Biochemist: Which surface does this minibinder cover on its target, a UPF0033 domain-containing protein from Candidatus Portnoybacteria?

The target sequence is: MDPEIIKLNLEGEICPYTLITAIKKSEEIEKDLRAGKKILEILVDHPPVVDNFPTEFQSRGYQVEVKKLGPAKWQVIIKK

The 78-residue starting binder is: SSRYYRIQYEIEVEEYEKLKGKLSDEEIAEEIIRKVERAFPPRLKKYFKELGDPPKARKLFRKFYFKYLLKLIKEELN

Here is the predicted structure of the unmutated complex.
């Protein structure tokens, strides 16, 4: 059974609003994230996300993948 | 495009270059935060409302930004 993908588009937003927003969302859906029922996908457009999101979410026990989709465009995937 | 991030980054670099050697890294980070807060008043007001509990949201914003700025100064700007 495939998990439901919850998408956040945070392009154009400044640091650290993007990170705080992602944290808040992860807390709202935490049971489903930790159960593997949902995956959180975040679209952002600034380079510090490459380090900041893994640091924060790995410390919370999640697997984190960062994909570069193009110039100044990253997708962060957060899952159990 | 990431126009707001570019403006934010320009403030960060400009303030660091202006204040390096005059203030500690921590003091520079505090000045950068104040300047960014003055540069984006309607946007920050919107952010804090969307995050809920605006006083708490503002504290979280400053806390994470300060941590990020110390890393930026140490690793990229000095």
């Amino acid at each position: 059974m495939d998990p439901e993908i919850i998408k956040l588009n945070l392009e154009g937003e400044i640091c650290p609003y993007t990170l705080i927003t992602a944290i808040k969302k992860s807390e709202e859906i935490e049971k489903d994230l930790r159960a593997g029922k949902k995956i959180l996908e975040i679209l952002v457009d600034h380079p510090p996300v490459v380090d900041n999101f893994p640091t924060e979410f790995q410390s919370r026990g999640y697997q984190v993948e960062v994909k570069k989709l193009g110039p100044a465009k990253w997708q962060v995937i957060i899952k159990k | 495009s990431s126009r707001y991030y570019r403006i934010q980054y320009e403030i960060e670099v400009e303030e660091y270059e202006k204040l390096k050697g005059k203030l500690s890294d921590e003091e520079i980070a505090e000045e950068i935060i104040r300047k960014v807060e003055r540069a984006f008043p309607p946007r920050l007001k919107k952010y804090f409302k969307e995050l809920g509990d605006p006083p708490k949201a503002r504290k979280l914003f400053r806390k994470f930004y300060f941590k990020y700025l110390l890393k930026l100064i140490k690793e990229e700007l000095n």

Structural biologist: It covers the target's loop from Gly12 to Pro16, the following helix bearing Tyr17, Leu19 and Ile20, and a neighbouring patch from Asp45 to Pro48. All structures and outcomes here are computed rather than measured.

Biochemist: In the first round, which way does Phe64→Val push binding?

Structural biologist: Downward, by prediction. Phe64, in the binder's fourth helix, rests against the target's Pro16, Leu19 and Ile20, while valine reaches only Pro16. Binder Leu60 settles onto Ile20, but apparently cannot make up for the lost hydrophobic coverage.

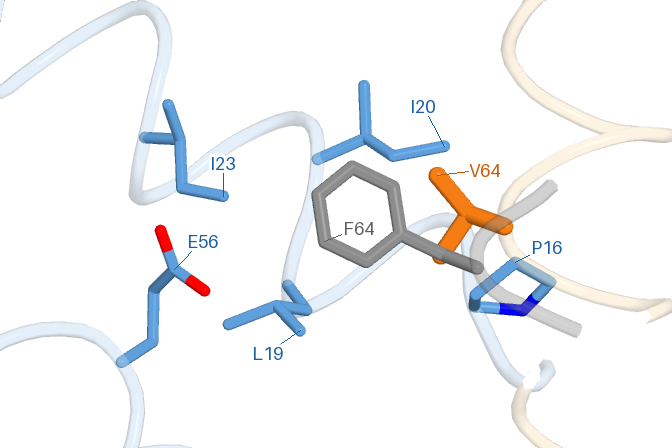
Phe64→Val near target Pro16, Leu19 and Ile20, with the old side chain gray, the new orange and target residues blue. The close-ups each come from a single predicted structure, whose polar contacts are dashed; only those that persist from model to model count as bonds in the text.

Biochemist: With Leu60→Trp, does the binder become less sticky?

Structural biologist: Yes, it is predicted to. Leu60, also in the fourth helix, only grazes target Ile20, whereas tryptophan lies against it. That added contact doesn't explain the decline, and the starting design stays.

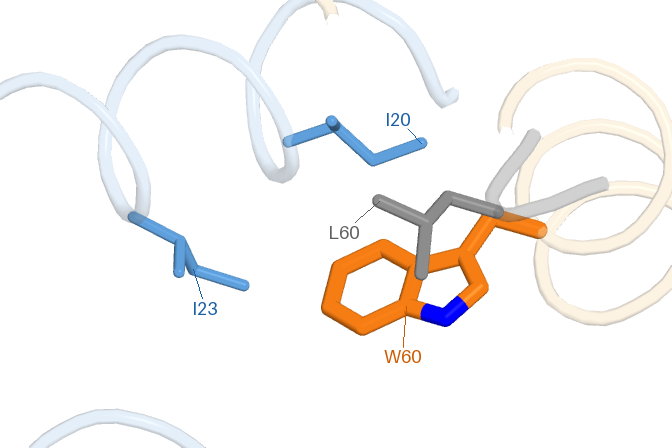
Leu60→Trp beside target Ile20 and Ile23.

Biochemist: Were the binder to carry Tyr4→Gln + Leu60→His, how would it fare?

Structural biologist: Likely on par with the start, so neither is kept. Like their predecessors, Gln4 in the first helix skims target Gly12 and Ile14, and His60 skims Ile20. Elsewhere, new hydrogen bonds to target Gly12 and Lys24 may offset packing lost by binder Gln8 and Phe61.

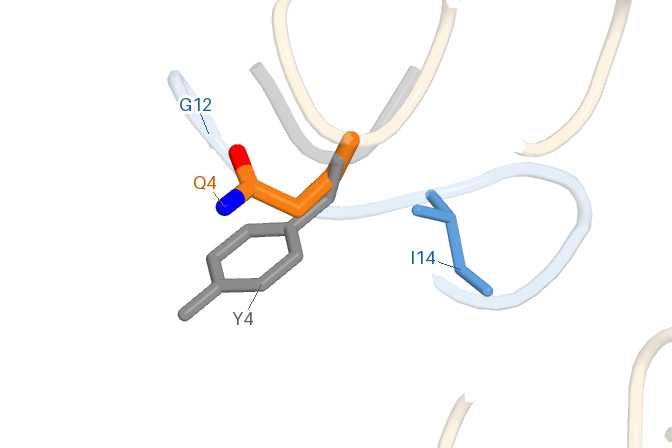
Tyr4→Gln beside target Gly12 and Ile14.

Biochemist: In which direction does Tyr4→Asn move binding?

Structural biologist: Upward in the prediction, making this the best design so far. Where tyrosine merely brushes the target's loop, asparagine hydrogen-bonds to the Gly12 backbone. Its short amide plausibly has just the reach for that exposed main chain. Binder Leu60 also gains contact with target Ile20, while binder Phe61 leaves Ile14.

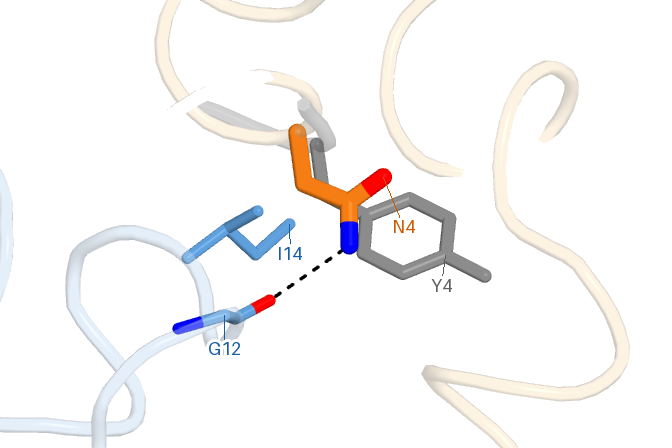
Tyr4→Asn beside target Gly12 and Ile14.

Biochemist: Does adding Tyr65→Asn make the binder less sticky?

Structural biologist: Yes, much less, as computed. Tyr65, in the fourth helix, sits against target Pro16, and aromatic rings pair well with proline. A small polar amide probably cannot substitute, though the variant has no reliable modelled placement from which to read contacts.

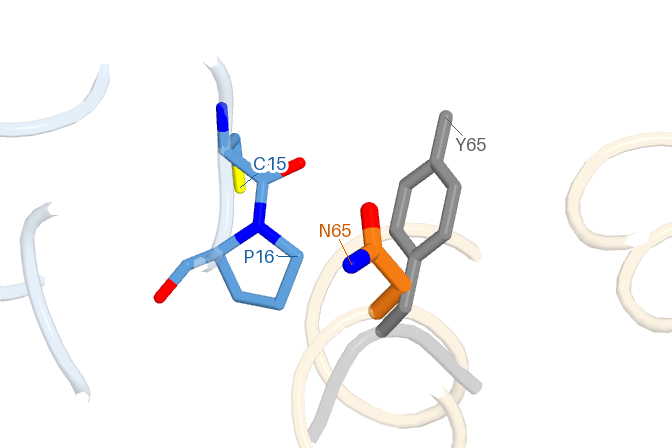
Tyr65→Asn, overlaid on the earlier design's pose, near target Cys15 and Pro16.

Biochemist: How would Tyr68→Leu fare against the best design so far?

Structural biologist: It is predicted to do better, and is carried forward. Tyr68, in the fourth helix, presses on target Cys15 and Pro48; leucine only lightly meets Cys15, Pro16, Leu19 and Asn52. Binder Lys46 gains a salt bridge to target Glu13 and binder Tyr65 reaches Cys15, although binder Glu75 nears the like-charged target Asp51. Perhaps the smaller side chain lets the surrounding interface settle.

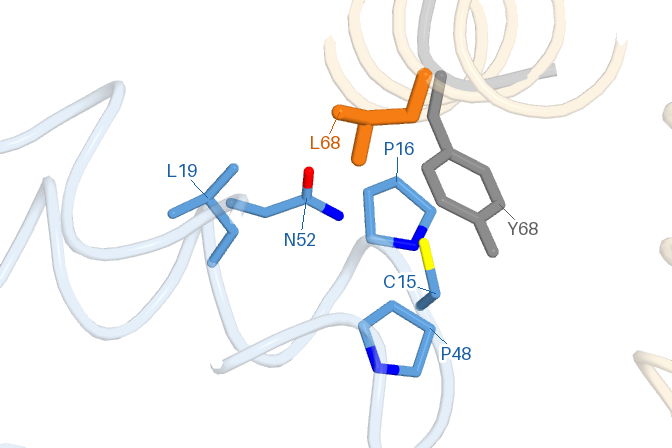
Tyr68→Leu among target Cys15, Pro16, Leu19, Pro48 and Asn52.

Biochemist: Where does Tyr65→Phe push binding?

Structural biologist: Nowhere; predicted binding stays put, and tyrosine remains. Phenylalanine keeps the contact with target Pro16 while giving up Cys15. Set beside the asparagine result, this suggests that the ring matters and the hydroxyl is dispensable.

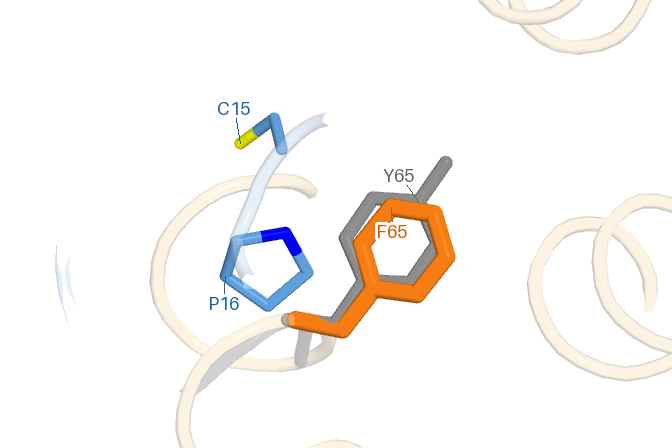
Tyr65→Phe beside target Cys15 and Pro16.

Biochemist: Is the binder less sticky with Lys67→Arg?

Structural biologist: No, about equally sticky in the model, so lysine stays. Lys67, in the fourth helix, has no consistent target partner, whereas arginine forms a salt bridge with target Glu56. Surface ion pairs often barely repay the cost of shedding water, which may apply here.

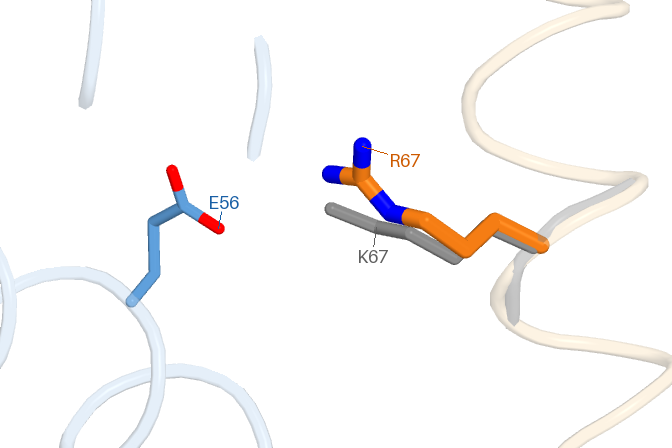
Lys67→Arg beside target Glu56.

Biochemist: Were the binder to carry Tyr5→Met, how would it compare?

Structural biologist: It is expected to be far worse than the best design so far. Tyr5, in the first helix, covers target His46, Pro47 and Pro48. Methionine meets Ile14, Cys15 and His46 instead, abandoning both prolines, and binder Lys71 loses its salt bridge to target Asp51. A flexible chain seems a poor replacement for a broad ring on this patch.

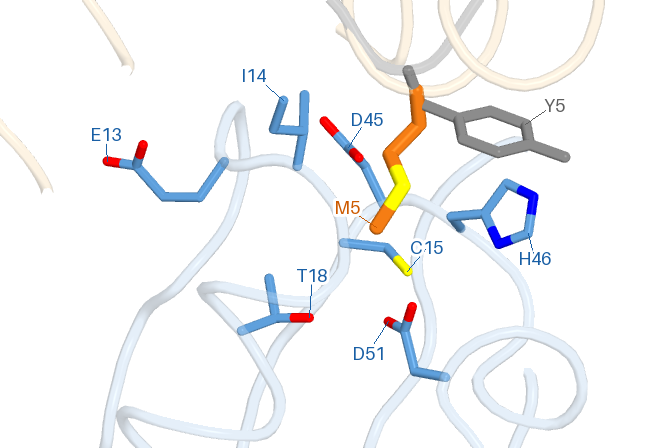
Tyr5→Met near target Ile14, Cys15, His46 and Asp51.

Biochemist: Which way does Ser2→Asn + Lys46→Arg take binding?

Structural biologist: Upward, by prediction, and both join the best design so far. Ser2, in the binder's opening loop, simply leans on target Asp45. Asparagine keeps that contact, touches Gly12, and hydrogen-bonds to Asp45 and the Glu13 backbone. In the third helix, Arg46 preserves lysine's salt bridge to target Glu13. The new bonds may outweigh the loss of binder Arg43's bond to Gly12 and some packing on target Cys15, but neither change is tested alone.

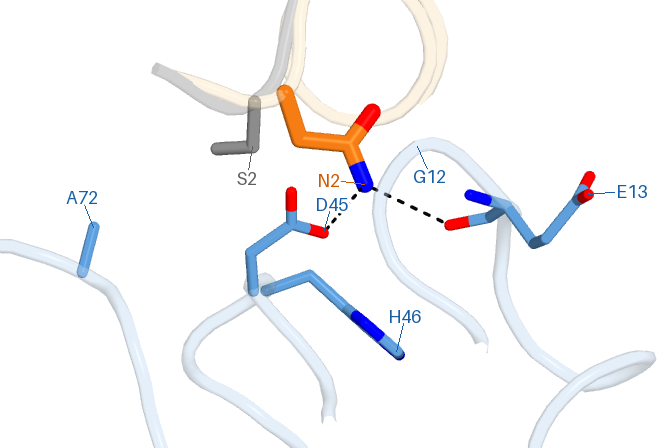
Ser2→Asn near target Gly12, Glu13 and Asp45.

Biochemist: With Asn4→Gln + Arg43→Gln, does stickiness fall?

Structural biologist: Yes, the model has it falling. The longer Gln4 loses the hydrogen bond to the target's Gly12 backbone, and neutral Gln43, in the third helix, gives up a salt bridge to target Glu13. Either loss could be responsible, and gains at target Cys15 and Glu56 apparently don't compensate.

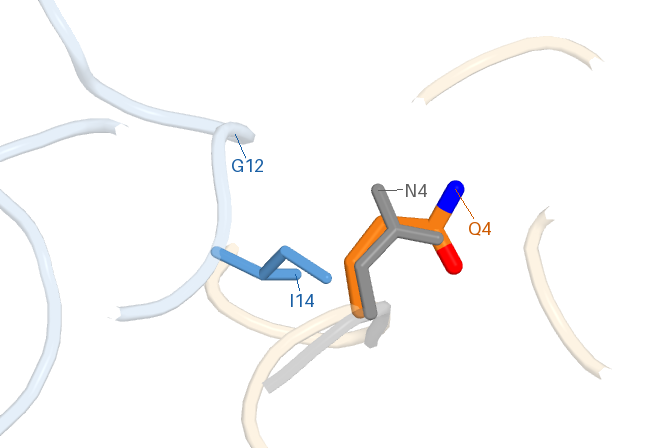
Asn4→Gln beside target Gly12 and Ile14.

Biochemist: How would a binder with Glu50→Val fare?

Structural biologist: Likely level with the best design so far, which stands. Glu50, in the third helix, hydrogen-bonds to target Tyr17, while valine hardly reaches it. That bond seems to contribute little, perhaps because water serves equally well.

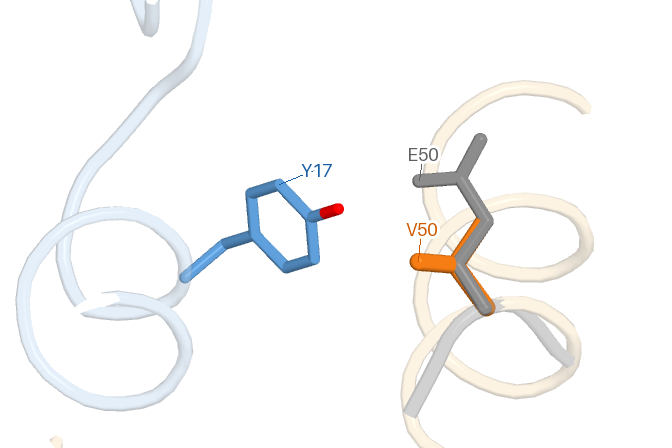
Glu50→Val beside target Tyr17.

Biochemist: In which direction does Phe40→Gln + Phe61→Tyr send binding?

Structural biologist: Steeply downward, as computed. Phe40, in a binder loop, covers target Ile14, which glutamine scarcely meets. Position 61, in the fourth helix, contacts target Pro16 with either ring, and binder Leu51 loses touch with target Lys24. Both changes bring polar groups to a greasy surface, a plausible penalty, but their shares cannot be separated.

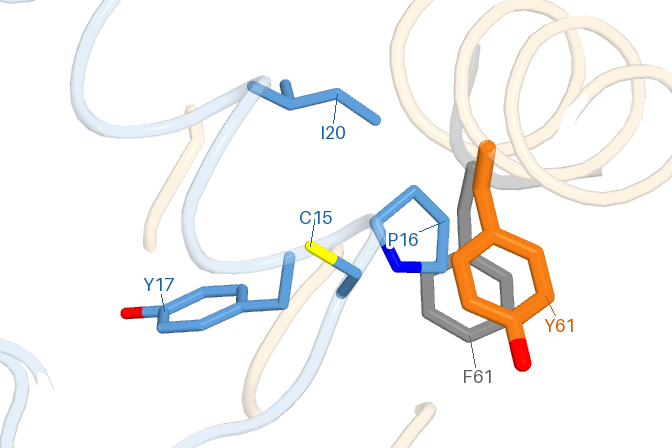
Phe61→Tyr near target Cys15, Pro16, Tyr17 and Ile20.

Biochemist: Does Phe61→Leu leave the binder less sticky?

Structural biologist: Yes, the predicted drop is large. Leucine is still hydrophobic but lacks the flat face that Phe61 offers target Pro16, so size or aromatic shape probably matters. The variant's placement is too uncertain to say what leucine touches.

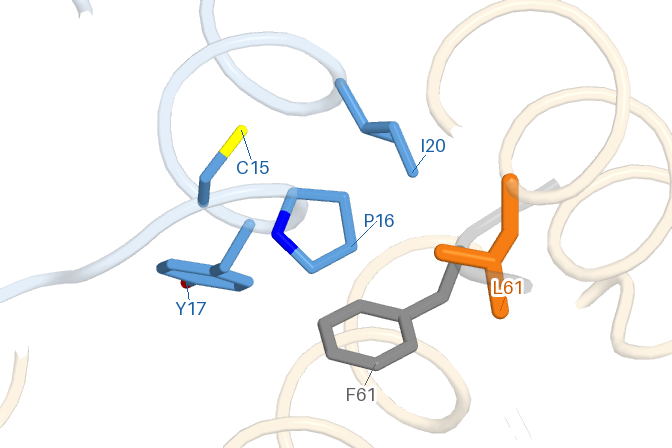
Phe61→Leu near target Cys15, Pro16, Tyr17 and Ile20.

Biochemist: Were the binder to carry Leu51→Gly, how would it do?

Structural biologist: Far worse than the best design so far, by prediction. Leu51, in the third helix, nestles against target Tyr17, Ile20 and Lys24; glycine makes no lasting contact. Binder Tyr47 also loses its hydrogen bonds to target Glu13 and the Ile14 backbone. Glycine may both leave a gap and loosen the helix, despite new packing on Tyr17 by binder Leu44 and Phe61.

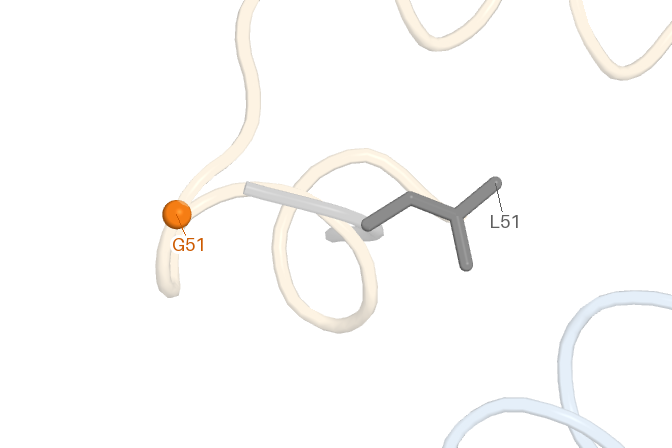
Leu51→Gly, with the old binder overlaid on the new pose.

Biochemist: Which way does Glu50→Gln push binding?

Structural biologist: Neither way in the model, so glutamate stays. Glutamine retains the hydrogen bond to target Tyr17 without the charge. Together with the valine result, this suggests that neither charge nor bond is essential here.

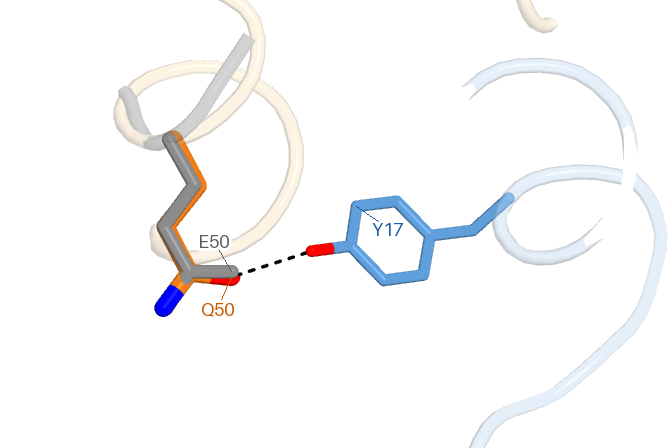
Glu50→Gln beside target Tyr17.

Biochemist: Which design is best overall?

Structural biologist: The one carrying Ser2→Asn + Tyr4→Asn + Lys46→Arg + Tyr68→Leu. It is predicted to bind far better than the start, with a confidently modelled interface.

Its sequence is: SNRNYRIQYEIEVEEYEKLKGKLSDEEIAEEIIRKVERAFPPRLKRYFKELGDPPKARKLFRKFYFKLLLKLIKEELN

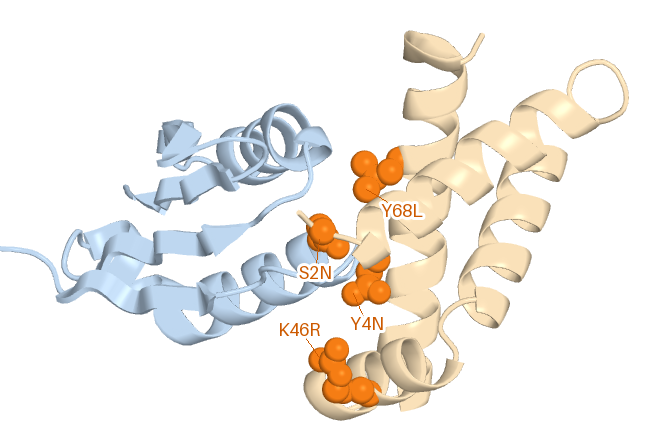
The final complex, with the target pale blue, the binder pale orange and side chains that differ from the start as orange spheres.

Biochemist: So what does this target want from a binder?

Structural biologist: The predictions favor aromatic rings over its prolines: binder Tyr5 on target Pro47 and Pro48, and binder Phe61, Phe64 and either tyrosine or phenylalanine at 65 around target Pro16. They also favor hydrophobic cover from binder Leu51 on the target's Tyr17 and Ile20, and possibly from binder Phe40 on Ile14.

Along the target's Gly12 and Glu13, they favor polar partners: a short amide at binder position 4 and, on the evidence of paired changes, asparagine at 2 and positive charges at 43 and 46. Binder Gln8 and Tyr47 also hydrogen-bond to that loop, though neither is varied. Leucine is preferred to tyrosine at binder position 68, while 50 and 67 tolerate the alternatives tried. The predictions argue against trading the proline-facing rings at 5, 61, 64 and 65 for non-aromatic side chains, putting glycine at 51, or enlarging 60 to tryptophan.